The target was a NUDIX domain-containing protein from Nocardia.

Target sequence: MATTAEGSNIIIHNSQDQILLFLRDEKPEIPCPGMWALLGGYREPGESPQQCVIREIKEEIGVVLDPETVTHHCTRERHWGLLEHTFKTRLDLDINTITLTEGQRLGWFSEADIASTTLGFEENEMLAEYFEQNRRQ

Starting binder: MREEQVERIIEIMSEYGYELIRESPYHHKKRKKDFLVLIFQNKKDPKRKIWLSIDLDDPGALEFFAPVPEEQYPEIREIRRRVLEVFQ

Folding the sequences together gives this model.
């Protein structure tokens, strides 16, 4: 049986209609070096996908997300073998006060910013759909 | 690292036009894990790269990444399947 890696990331959407991305390190050893991407990571044994993303956000930016506000957006089986769970939450953060533990920096991206920026991990189309779905609510 | 397994992976990748361009150890500080990272590049399309991160403490725990649309590179699923079989 083929083994599928599993991970979670999250759309943190502020009151100014922007989502939180981070700029990945320029290290050649990591995929998508120097590209903007959603925060997240690989699931650990015994975790639910939601527990994974809550742990990753605490580790990466020091923010403890409220599980009641973190809802599932979509799950995709990526062609490179990752089962990817994307969550969403509404949250305002002052990124100037946050210490990012991995990566270069955080940034807020509007829908227009995303349309003009090639994101890592092929996230552009999924995020465009997220904004479309969010408008219909 | 198991040299025979790495050589077998190189052979598999070469069947699809990829050559090894980097082999390096990598310590992931946040995850507290050591990997051997193999980076392959397609000879005909150099922007096409594949990252393989092999957990040095559990080599069957392999992380495969190919940041290209599947419809343009339909062979990716087969490559991944064959590479994973090297460790079984």
């Amino acid at each position: 049986m083929a083994t599928t890696a599993e991970g979670s990331n999250i759309i943190i959407h502020n009151s100014q209609d922007q989502i939180l991305l981070f700029l990945r390190d320029e290290k050649p050893e990591i995929p998508c070096p120097g590209m903007w991407a959603l925060l997240g990571g690989y699931r650990e044994p015994g975790e639910s996908p939601q527990q994974c993303v809550i742990r990753e956000i605490k580790e990466e930016i020091g923010v403890v997300l409220d599980p009641e506000t973190v809802t599932h957006h979509c799950t995709r089986e990526r062609h490179w073998g990752l089962l990817e769970h994307t969550f969403k939450t509404r949250l305002d953060l002052d990124i100037n006060t946050i210490t990012l533990t991995e990566g270069q920096r955080l940034g807020w991206f509007s829908e227009a910013d995303i349309a003009s920026t090639t994101l890592g991990f092929e996230e552009n189309e999924m995020l465009a759909e997220y904004f479309e779905q969010n408008r219909r609510q | 690292m198991r040299e025979e397994q790495v050589e077998r992976i190189i052979e598999i990748m070469s069947e699809y036009g990829y050559e090894l361009i980097r082999e390096s150890p990598y310590h992931h500080k946040k995850r507290k894990k050591d990997f051997l990272v193999l980076i392959f590049q397609n000879k005909k399309d150099p922007k096409r790269k594949i990252w393989l991160s092999i957990d040095l403490d559990d080599p069957g725990a392999l992380e495969f990444f190919a940041p290209v649309p599947e419809e343009q590179y339909p062979e990716i699923r087969e490559i991944r399947r064959r590479v994973l079989e090297v460790f079984q």

All structures here were computed, and every verdict on binding came from a prediction rather than a measurement.

The first step was Arg22→Tyr, in the binder's first strand, where the arginine lay against target Pro28 and formed a salt bridge with target Glu29. The mutation was predicted to impair binding. The variant could not be placed reliably on the target, so there were no new contacts to inspect. Losing the charge pair may have contributed, as may the difficulty of fitting a large ring beside that target loop. The starting design remained the template.

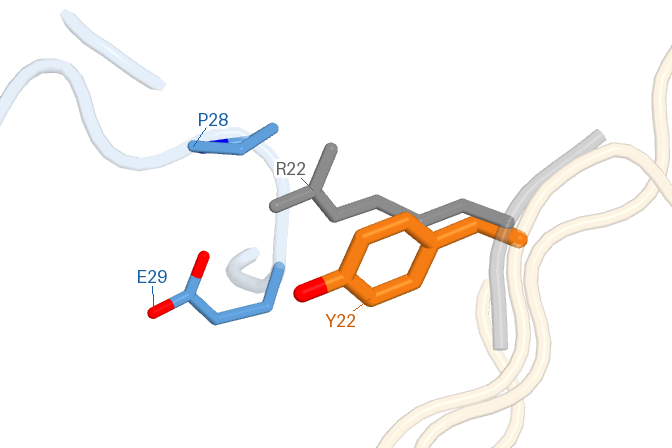
Arg22→Tyr beside target Pro28 and Glu29, with the old side chain in gray, the new one in orange and target residues in blue. In every panel, a dashed line is a polar contact in that particular model; the text counts only contacts that most of the models share.

Step two, Phe65→Trp, enlarged a fourth-strand ring that nestled among target Pro31, Cys32, Trp80 and Phe121. Predicted binding stayed about the same. The tryptophan let go of Cys32, kept the other partners, reached target Leu82 and Tyr42, and hydrogen-bonded to the latter. This largely hydrophobic patch apparently had room for either aromatic, and the longer reach brought no clear benefit. Phe65 stayed.

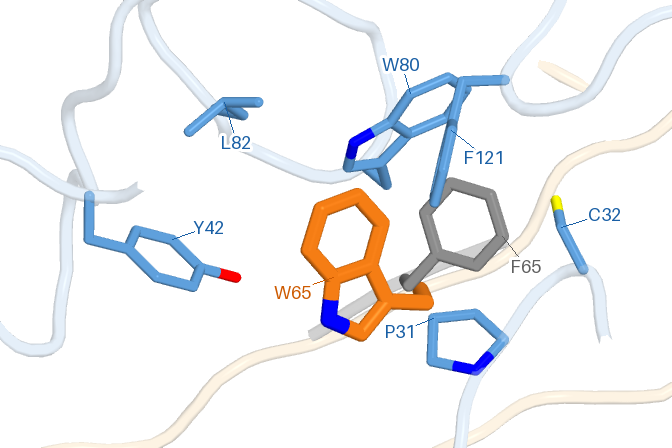
Phe65→Trp among target Pro31, Cys32, Tyr42, Trp80, Leu82 and Phe121.

Step three combined Arg22→His + Lys30→Arg. Arg22 still touched target Pro28 and Glu29, while Lys30, in a binder loop, formed salt bridges with Glu56 and Glu60 on a target helix. Together they were predicted to stabilize the complex, and both entered the template. His22 only grazed Glu29, but Arg30 extended the salt bridges to target Glu59 and Glu102, despite coming near the like charge of target Arg55. The backbone of binder Ala66 also gained a hydrogen bond to target His79. Arginine's broad guanidinium group suits a cluster of carboxylates and was a plausible source of the gain, although neither mutation was tested alone. Evidently a design could do without the salt bridge at position 22.

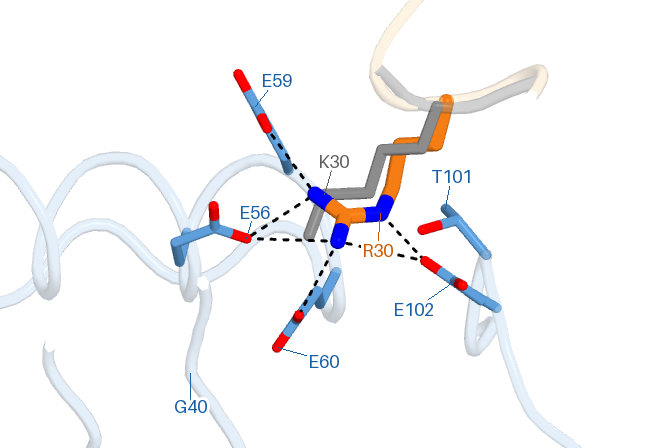
Lys30→Arg with target Glu56, Glu59, Glu60 and Glu102.

Step four tried Ala66→Val in the fourth strand, at the residue whose backbone bonded to target His79. This was predicted to destabilize the complex severely, and it was dropped. No trustworthy bound arrangement emerged. Valine can make the same backbone bond, so one possible explanation is that its branched side chain crowded a strand running close to the target.

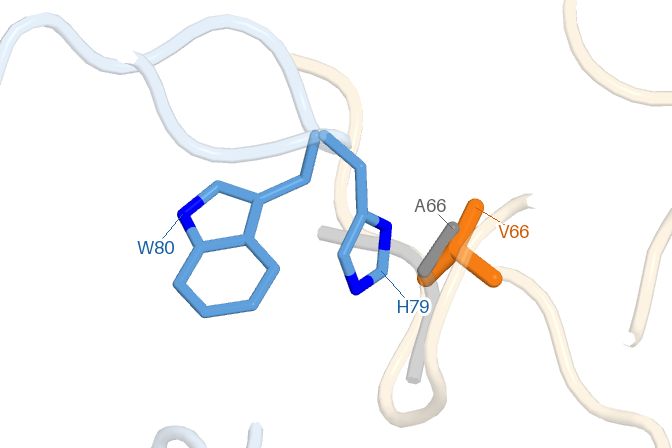
Ala66→Val next to target His79 and Trp80.

In step five, Met13→Leu changed a first-helix residue that had no lasting contact with the target. It was predicted to improve binding and was carried forward. Leu13 made no steady contact either, but the interface shifted: binder Trp51 picked up target Pro33, and binder Pro67 settled against target Cys32 and Trp80, while binder Tyr26, Arg30 and Phe65 each lost some packing. Leucine favors helices and may have adjusted the binder's internal fit, though the contacts did not establish a cause.

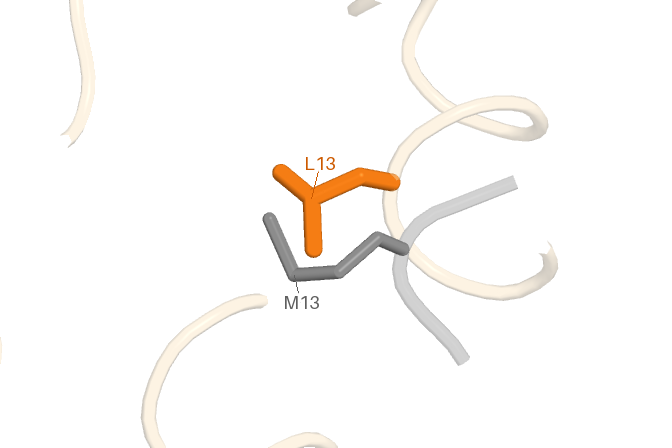
Met13→Leu, with no target residue near enough to draw.

Step six was Ser24→Ala, at a first-strand position that just brushed target Glu29. The prediction hardly moved, and the template kept its serine. Alanine had no persistent target partner, suggesting that the hydroxyl and its glancing contact had contributed little.

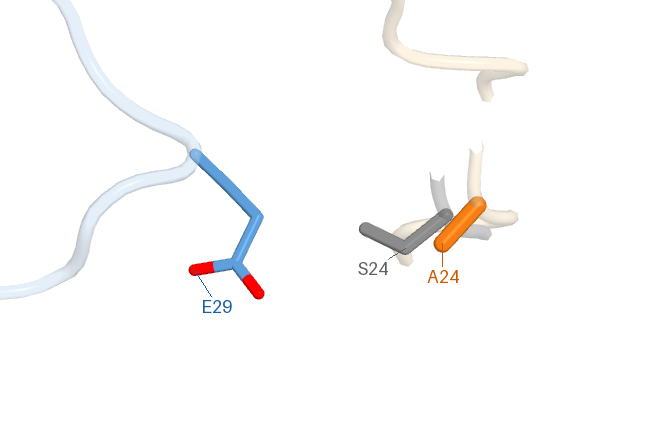
Ser24→Ala near target Glu29.

Step seven, Arg80→Gln, fell in the binder's second helix. In this template the arginine rested on target Trp80 and Gly81 and hydrogen-bonded to the backbone of that tryptophan. The complex was predicted to be about as stable as before, so Arg80 remained. Glutamine only skimmed those residues. Elsewhere, binder His28 gained a hydrogen bond to target Glu102 and binder Trp51 lost one to the backbone of target Pro28. Either the arginine's contacts were worth little, or such shifts offset their loss.

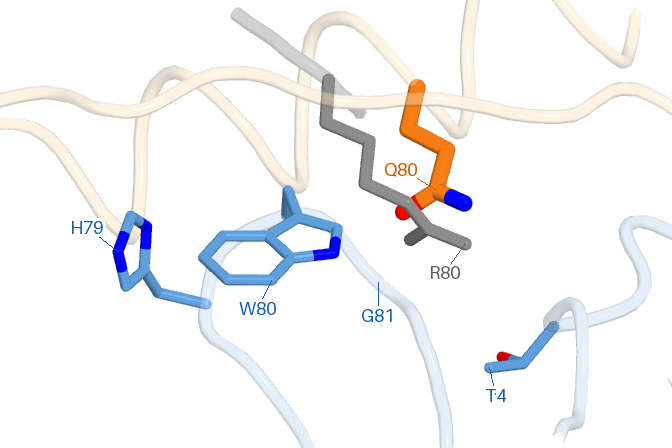
Arg80→Gln with target Thr4, His79, Trp80 and Gly81.

Step eight introduced Gly60→Pro in a binder loop that made fleeting contact with target Ala2. Binding was predicted to be greatly impaired, and the glycine was retained. The proline merely brushed target Met1 and Ala2, while farther away binder Trp51 lost target Pro33 and binder Pro67 lost target Cys32 and Phe121. Glycine can adopt backbone angles that proline cannot, so the loop may have been forced into a shape that disturbed the neighboring strands.

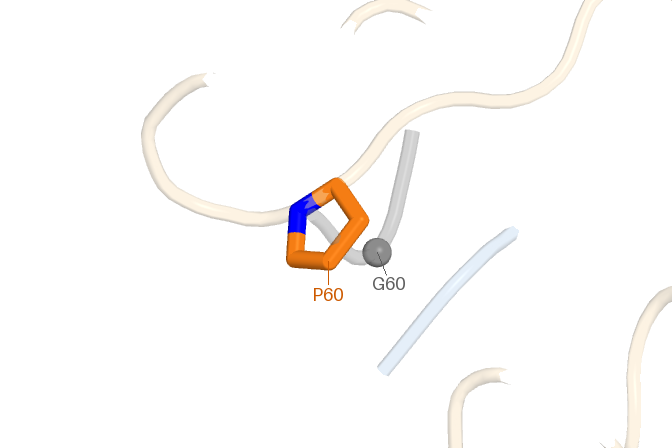
Gly60→Pro, with the old binder overlaid on the new pose and no target residue close enough to show.

Step nine, Pro67→Ala, removed a fourth-strand ring that sat against target Cys32, Trp80 and Phe121. The change was predicted to stabilize the complex and joined the template. Ala67 itself had no steady target contact. Around it, binder Phe65 regained Cys32, and target His79 acquired packing from binder Tyr73 and a hydrogen bond to the Ala66 backbone in place of one to binder Val68. Proline lacks a backbone NH and often distorts strands, so alanine probably let the segment sit better, outweighing the direct contacts it gave up.

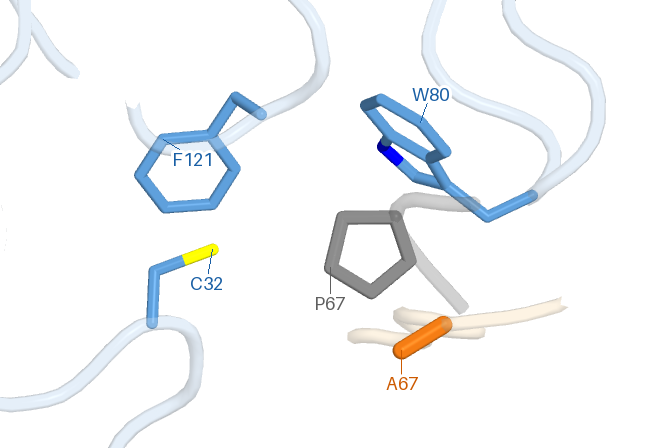
Pro67→Ala beside target Cys32, Trp80 and Phe121.

Step ten paired Tyr26→His + Arg30→Tyr. Tyr26, in the first strand, hydrogen-bonded to target Lys27 and leaned on target Glu29 and Ile30, while Arg30 bridged the target's glutamate cluster. A large destabilization of the complex was predicted, and neither mutation was kept. The model found no convincing placement for this binder. A neutral tyrosine could not replace the arginine's salt bridges, and the smaller histidine might have covered the target loop less well, but their effects could not be separated.

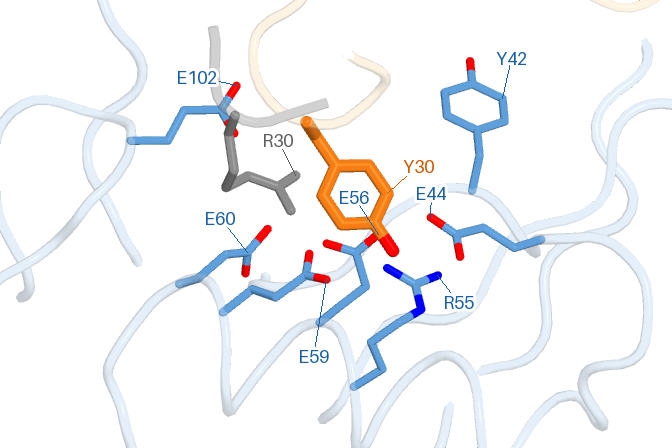
Arg30→Tyr, overlaid on the earlier pose, with target Arg55, Glu56, Glu59, Glu60 and Glu102.

Step eleven made Arg2→Ser + Ile39→Val. Arg2, near the binder's N-terminus, had no regular target partner, and Ile39 in the second strand lightly touched target Pro28. The pair was predicted to impair binding sharply, leaving the template unchanged. Ser2 and Val39 met the target no more than their predecessors had, yet binder Ala66 and Tyr73 lost their hold on target His79, and Tyr73 its bond to target Glu122. An indirect effect through the fold was possible, but the local contacts did not explain so large a drop.

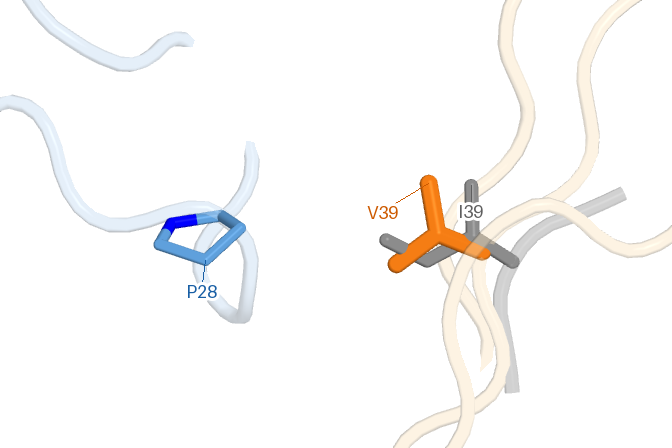
Ile39→Val near target Pro28.

Step twelve was Tyr73→Ala in the second helix, where the ring lay on target His79 and the residue hydrogen-bonded to target Glu122. Predicted binding was essentially unchanged, and the tyrosine stayed. Alanine still touched His79, now joined by binder Glu70, although the Glu122 bond and the backbone bond from binder Ala66 both disappeared. Neither hydrogen bond seemed essential, perhaps because the helix still covered the histidine.

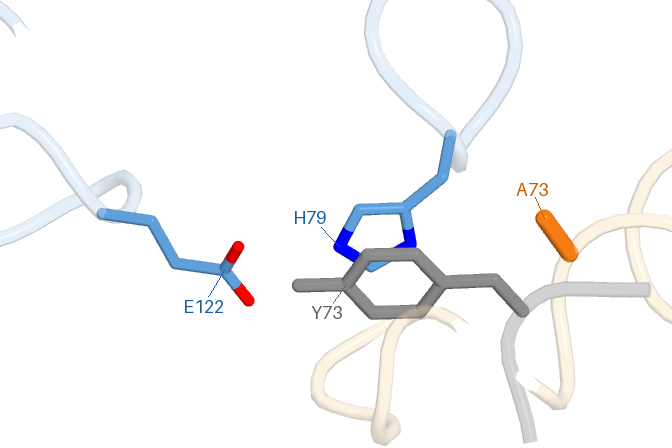
Tyr73→Ala with target His79 and Glu122.

In step thirteen, Lys49→Leu altered a third-strand residue with no sustained target contact. It was predicted to destabilize the complex strongly and was discarded. The variant had no dependable docked structure, so contacts offered no explanation. The lysine may have supported the binder's own fold or its charge balance against an acidic target.

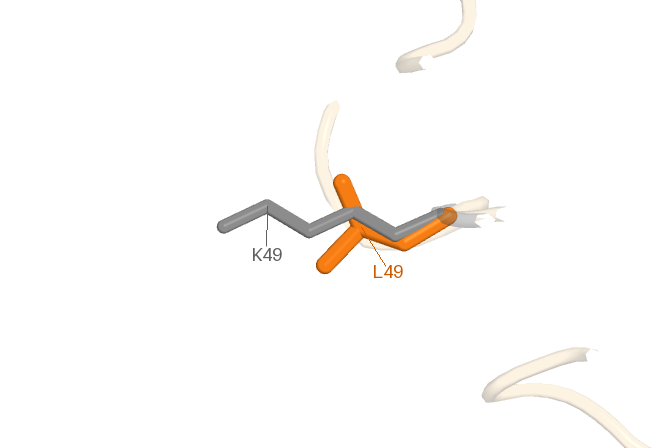
Lys49→Leu, overlaid on the earlier pose, with no target residue within drawing range.

Step fourteen brought Arg80→Val. By then this second-helix arginine touched target Gly81 and hydrogen-bonded to the backbones of target Thr3, Trp80 and Gly81. The mutation was predicted to improve binding greatly, and the variant became the template. Valine pressed against target Trp80, binder Gly60 and Leu62 formed backbone-to-backbone hydrogen bonds with Thr3, and binder Phe64 met target Thr4. A compact hydrophobic side chain probably suited the tryptophan while leaving room for the target's N-terminal segment to lie along the binder. Glutamine had made no difference on an earlier template, so removing the charge was unlikely to be the whole story.

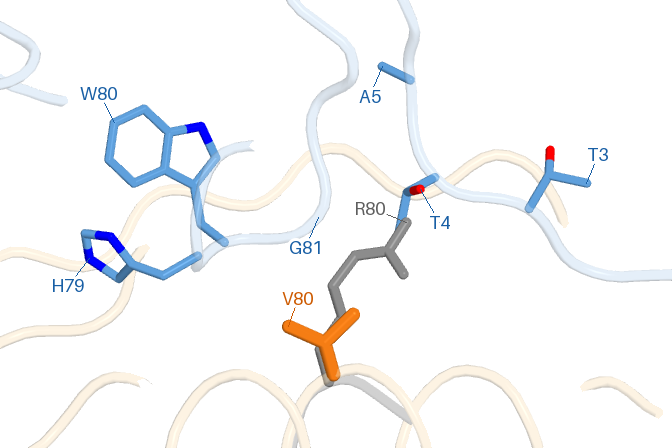
Arg80→Val among target Thr3, Thr4, Ala5, His79, Trp80 and Gly81.

Step fifteen combined Lys44→Glu + Val80→Arg, changing a loop lysine without steady target contacts and the valine that rested on target Trp80. The combination was predicted to impair binding, so Lys44 and Val80 stayed. Glu44 found no stable partner. Arg80 returned to target Gly81 and the Trp80 backbone, and the recently gained contacts with target Thr3 and Thr4 vanished. That fitted the idea that arginine hindered this arrangement, although the charge reversal at position 44 could also have affected the outcome.

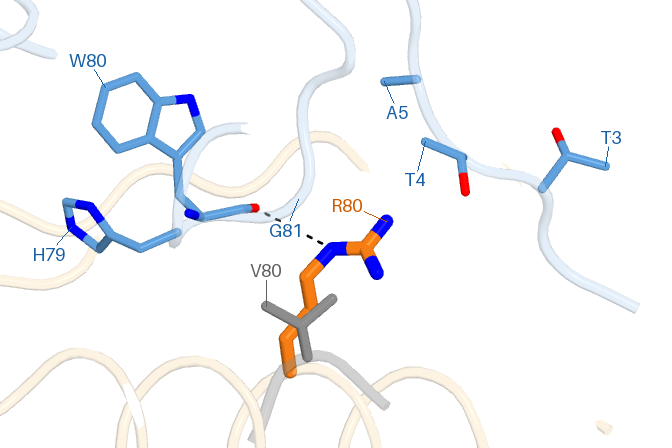
Val80→Arg with target Thr3, Thr4, Ala5, His79, Trp80 and Gly81.

Step sixteen repeated Ser24→Ala on the newer template, where the serine still only grazed target Glu29. No appreciable change in the complex's stability was predicted, and the mutation was not adopted. Alanine made no lasting contact, and binder Val37 also slipped off Glu29, which suggested some tolerance in the packing around that glutamate.

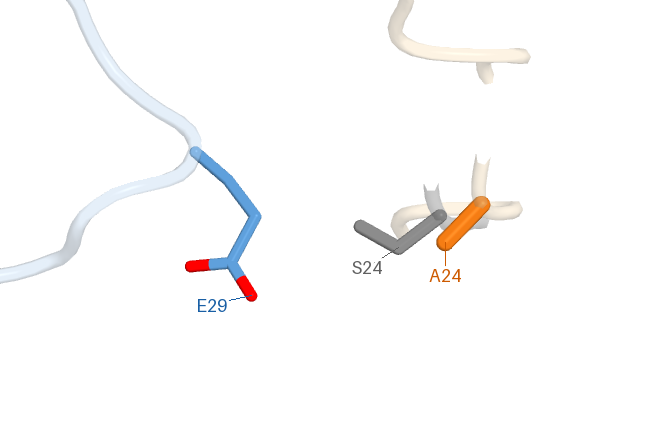
Ser24→Ala beside target Glu29.

Step seventeen revisited Tyr73→Ala, with the tyrosine again lying on target His79 and bonded to target Glu122. Modelled binding came out about level with the template, which kept Tyr73. The alanine held on to His79 and binder Ile76 reached target Trp80, while binder Phe64 left target Thr4 and binder Ala66 lost its bond to His79. In both backgrounds, the helix seemed able to compensate for the missing ring.

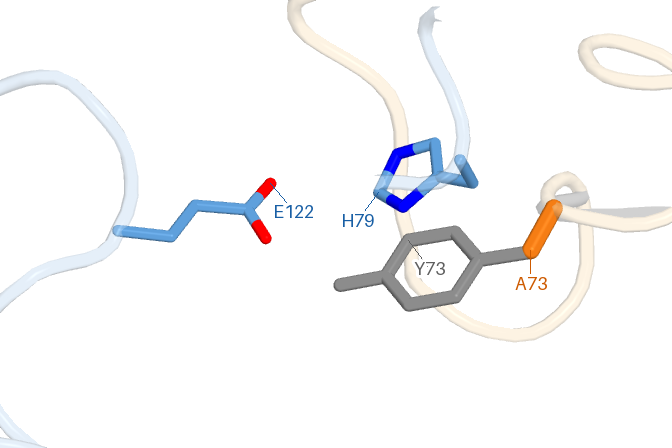
Tyr73→Ala next to target His79 and Glu122.

Step eighteen was Asp55→Pro, at a third-strand position with no consistent target contact. It was predicted to stabilize the complex and was kept. Pro55 did not engage the target either, but the contacts along the target's N-terminus rearranged. The backbone bonds from binder Gly60 and Leu62 to target Thr3 gave way to one between the Leu62 backbone and target Thr4, binder Arg77 reached target Met1, and binder Leu84 left target Ala2. Proline may have stiffened the approach to the following loop, or losing a negative charge may have helped against an acidic partner. The contacts could not settle which.

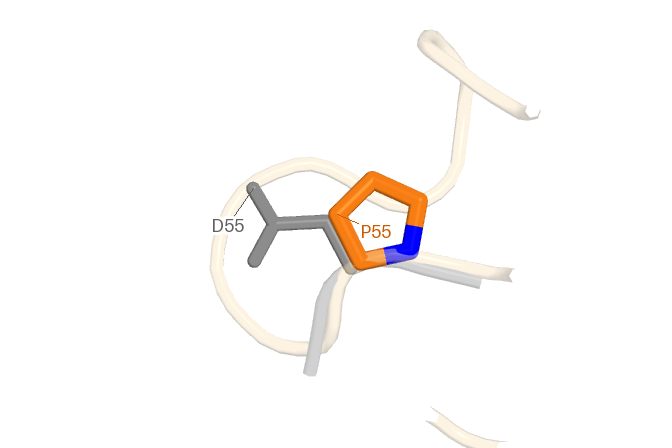
Asp55→Pro, with no target residue close enough to appear.

The best design overall carried Met13→Leu + Arg22→His + Lys30→Arg + Asp55→Pro + Pro67→Ala + Arg80→Val. Together these were predicted to improve binding greatly over the start, with a confidently modelled interface.

Final binder: MREEQVERIIEILSEYGYELIHESPYHHKRRKKDFLVLIFQNKKDPKRKIWLSIPLDDPGALEFFAAVPEEQYPEIREIVRRVLEVFQ

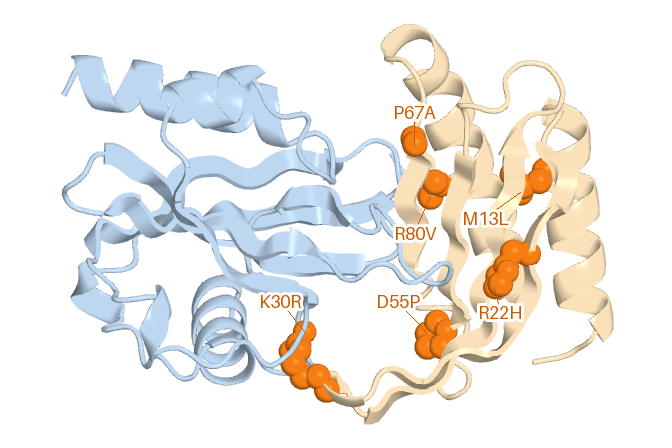
The whole final complex, with the target in pale blue, the binder in pale orange and side chains that differ from the start as orange spheres.

For this target, the predictions favored an arginine at binder position 30, facing target Glu56, Glu59, Glu60 and Glu102, although that position was only ever changed alongside another. They favored a compact hydrophobic residue at binder position 80 against target Trp80, with binder backbone near Leu62 available to the target's N-terminal segment. Aromatics carried much of the remaining interface: binder Tyr26 and Trp51 lay along the target loop from Lys27 to Pro31, binder Phe64 met target Thr4 and Trp80, and either phenylalanine or tryptophan at position 65 covered target Pro31, Trp80 and Phe121. Binder positions 24 and 73 both tolerated alanine.

The predictions also favored Leu13, Pro55 and Ala67 in the binder, none of which steadily touched the target, so the shape behind the interface appeared to matter too. They disfavored tyrosine at binder position 22, leucine at 49, proline at 60 and valine at 66, along with the pairs Tyr26→His + Arg30→Tyr, Arg2→Ser + Ile39→Val and Lys44→Glu + Val80→Arg. Proline in particular had to be judged site by site, since predicted binding benefited from adding it at 55, removing it at 67 and keeping it out of 60.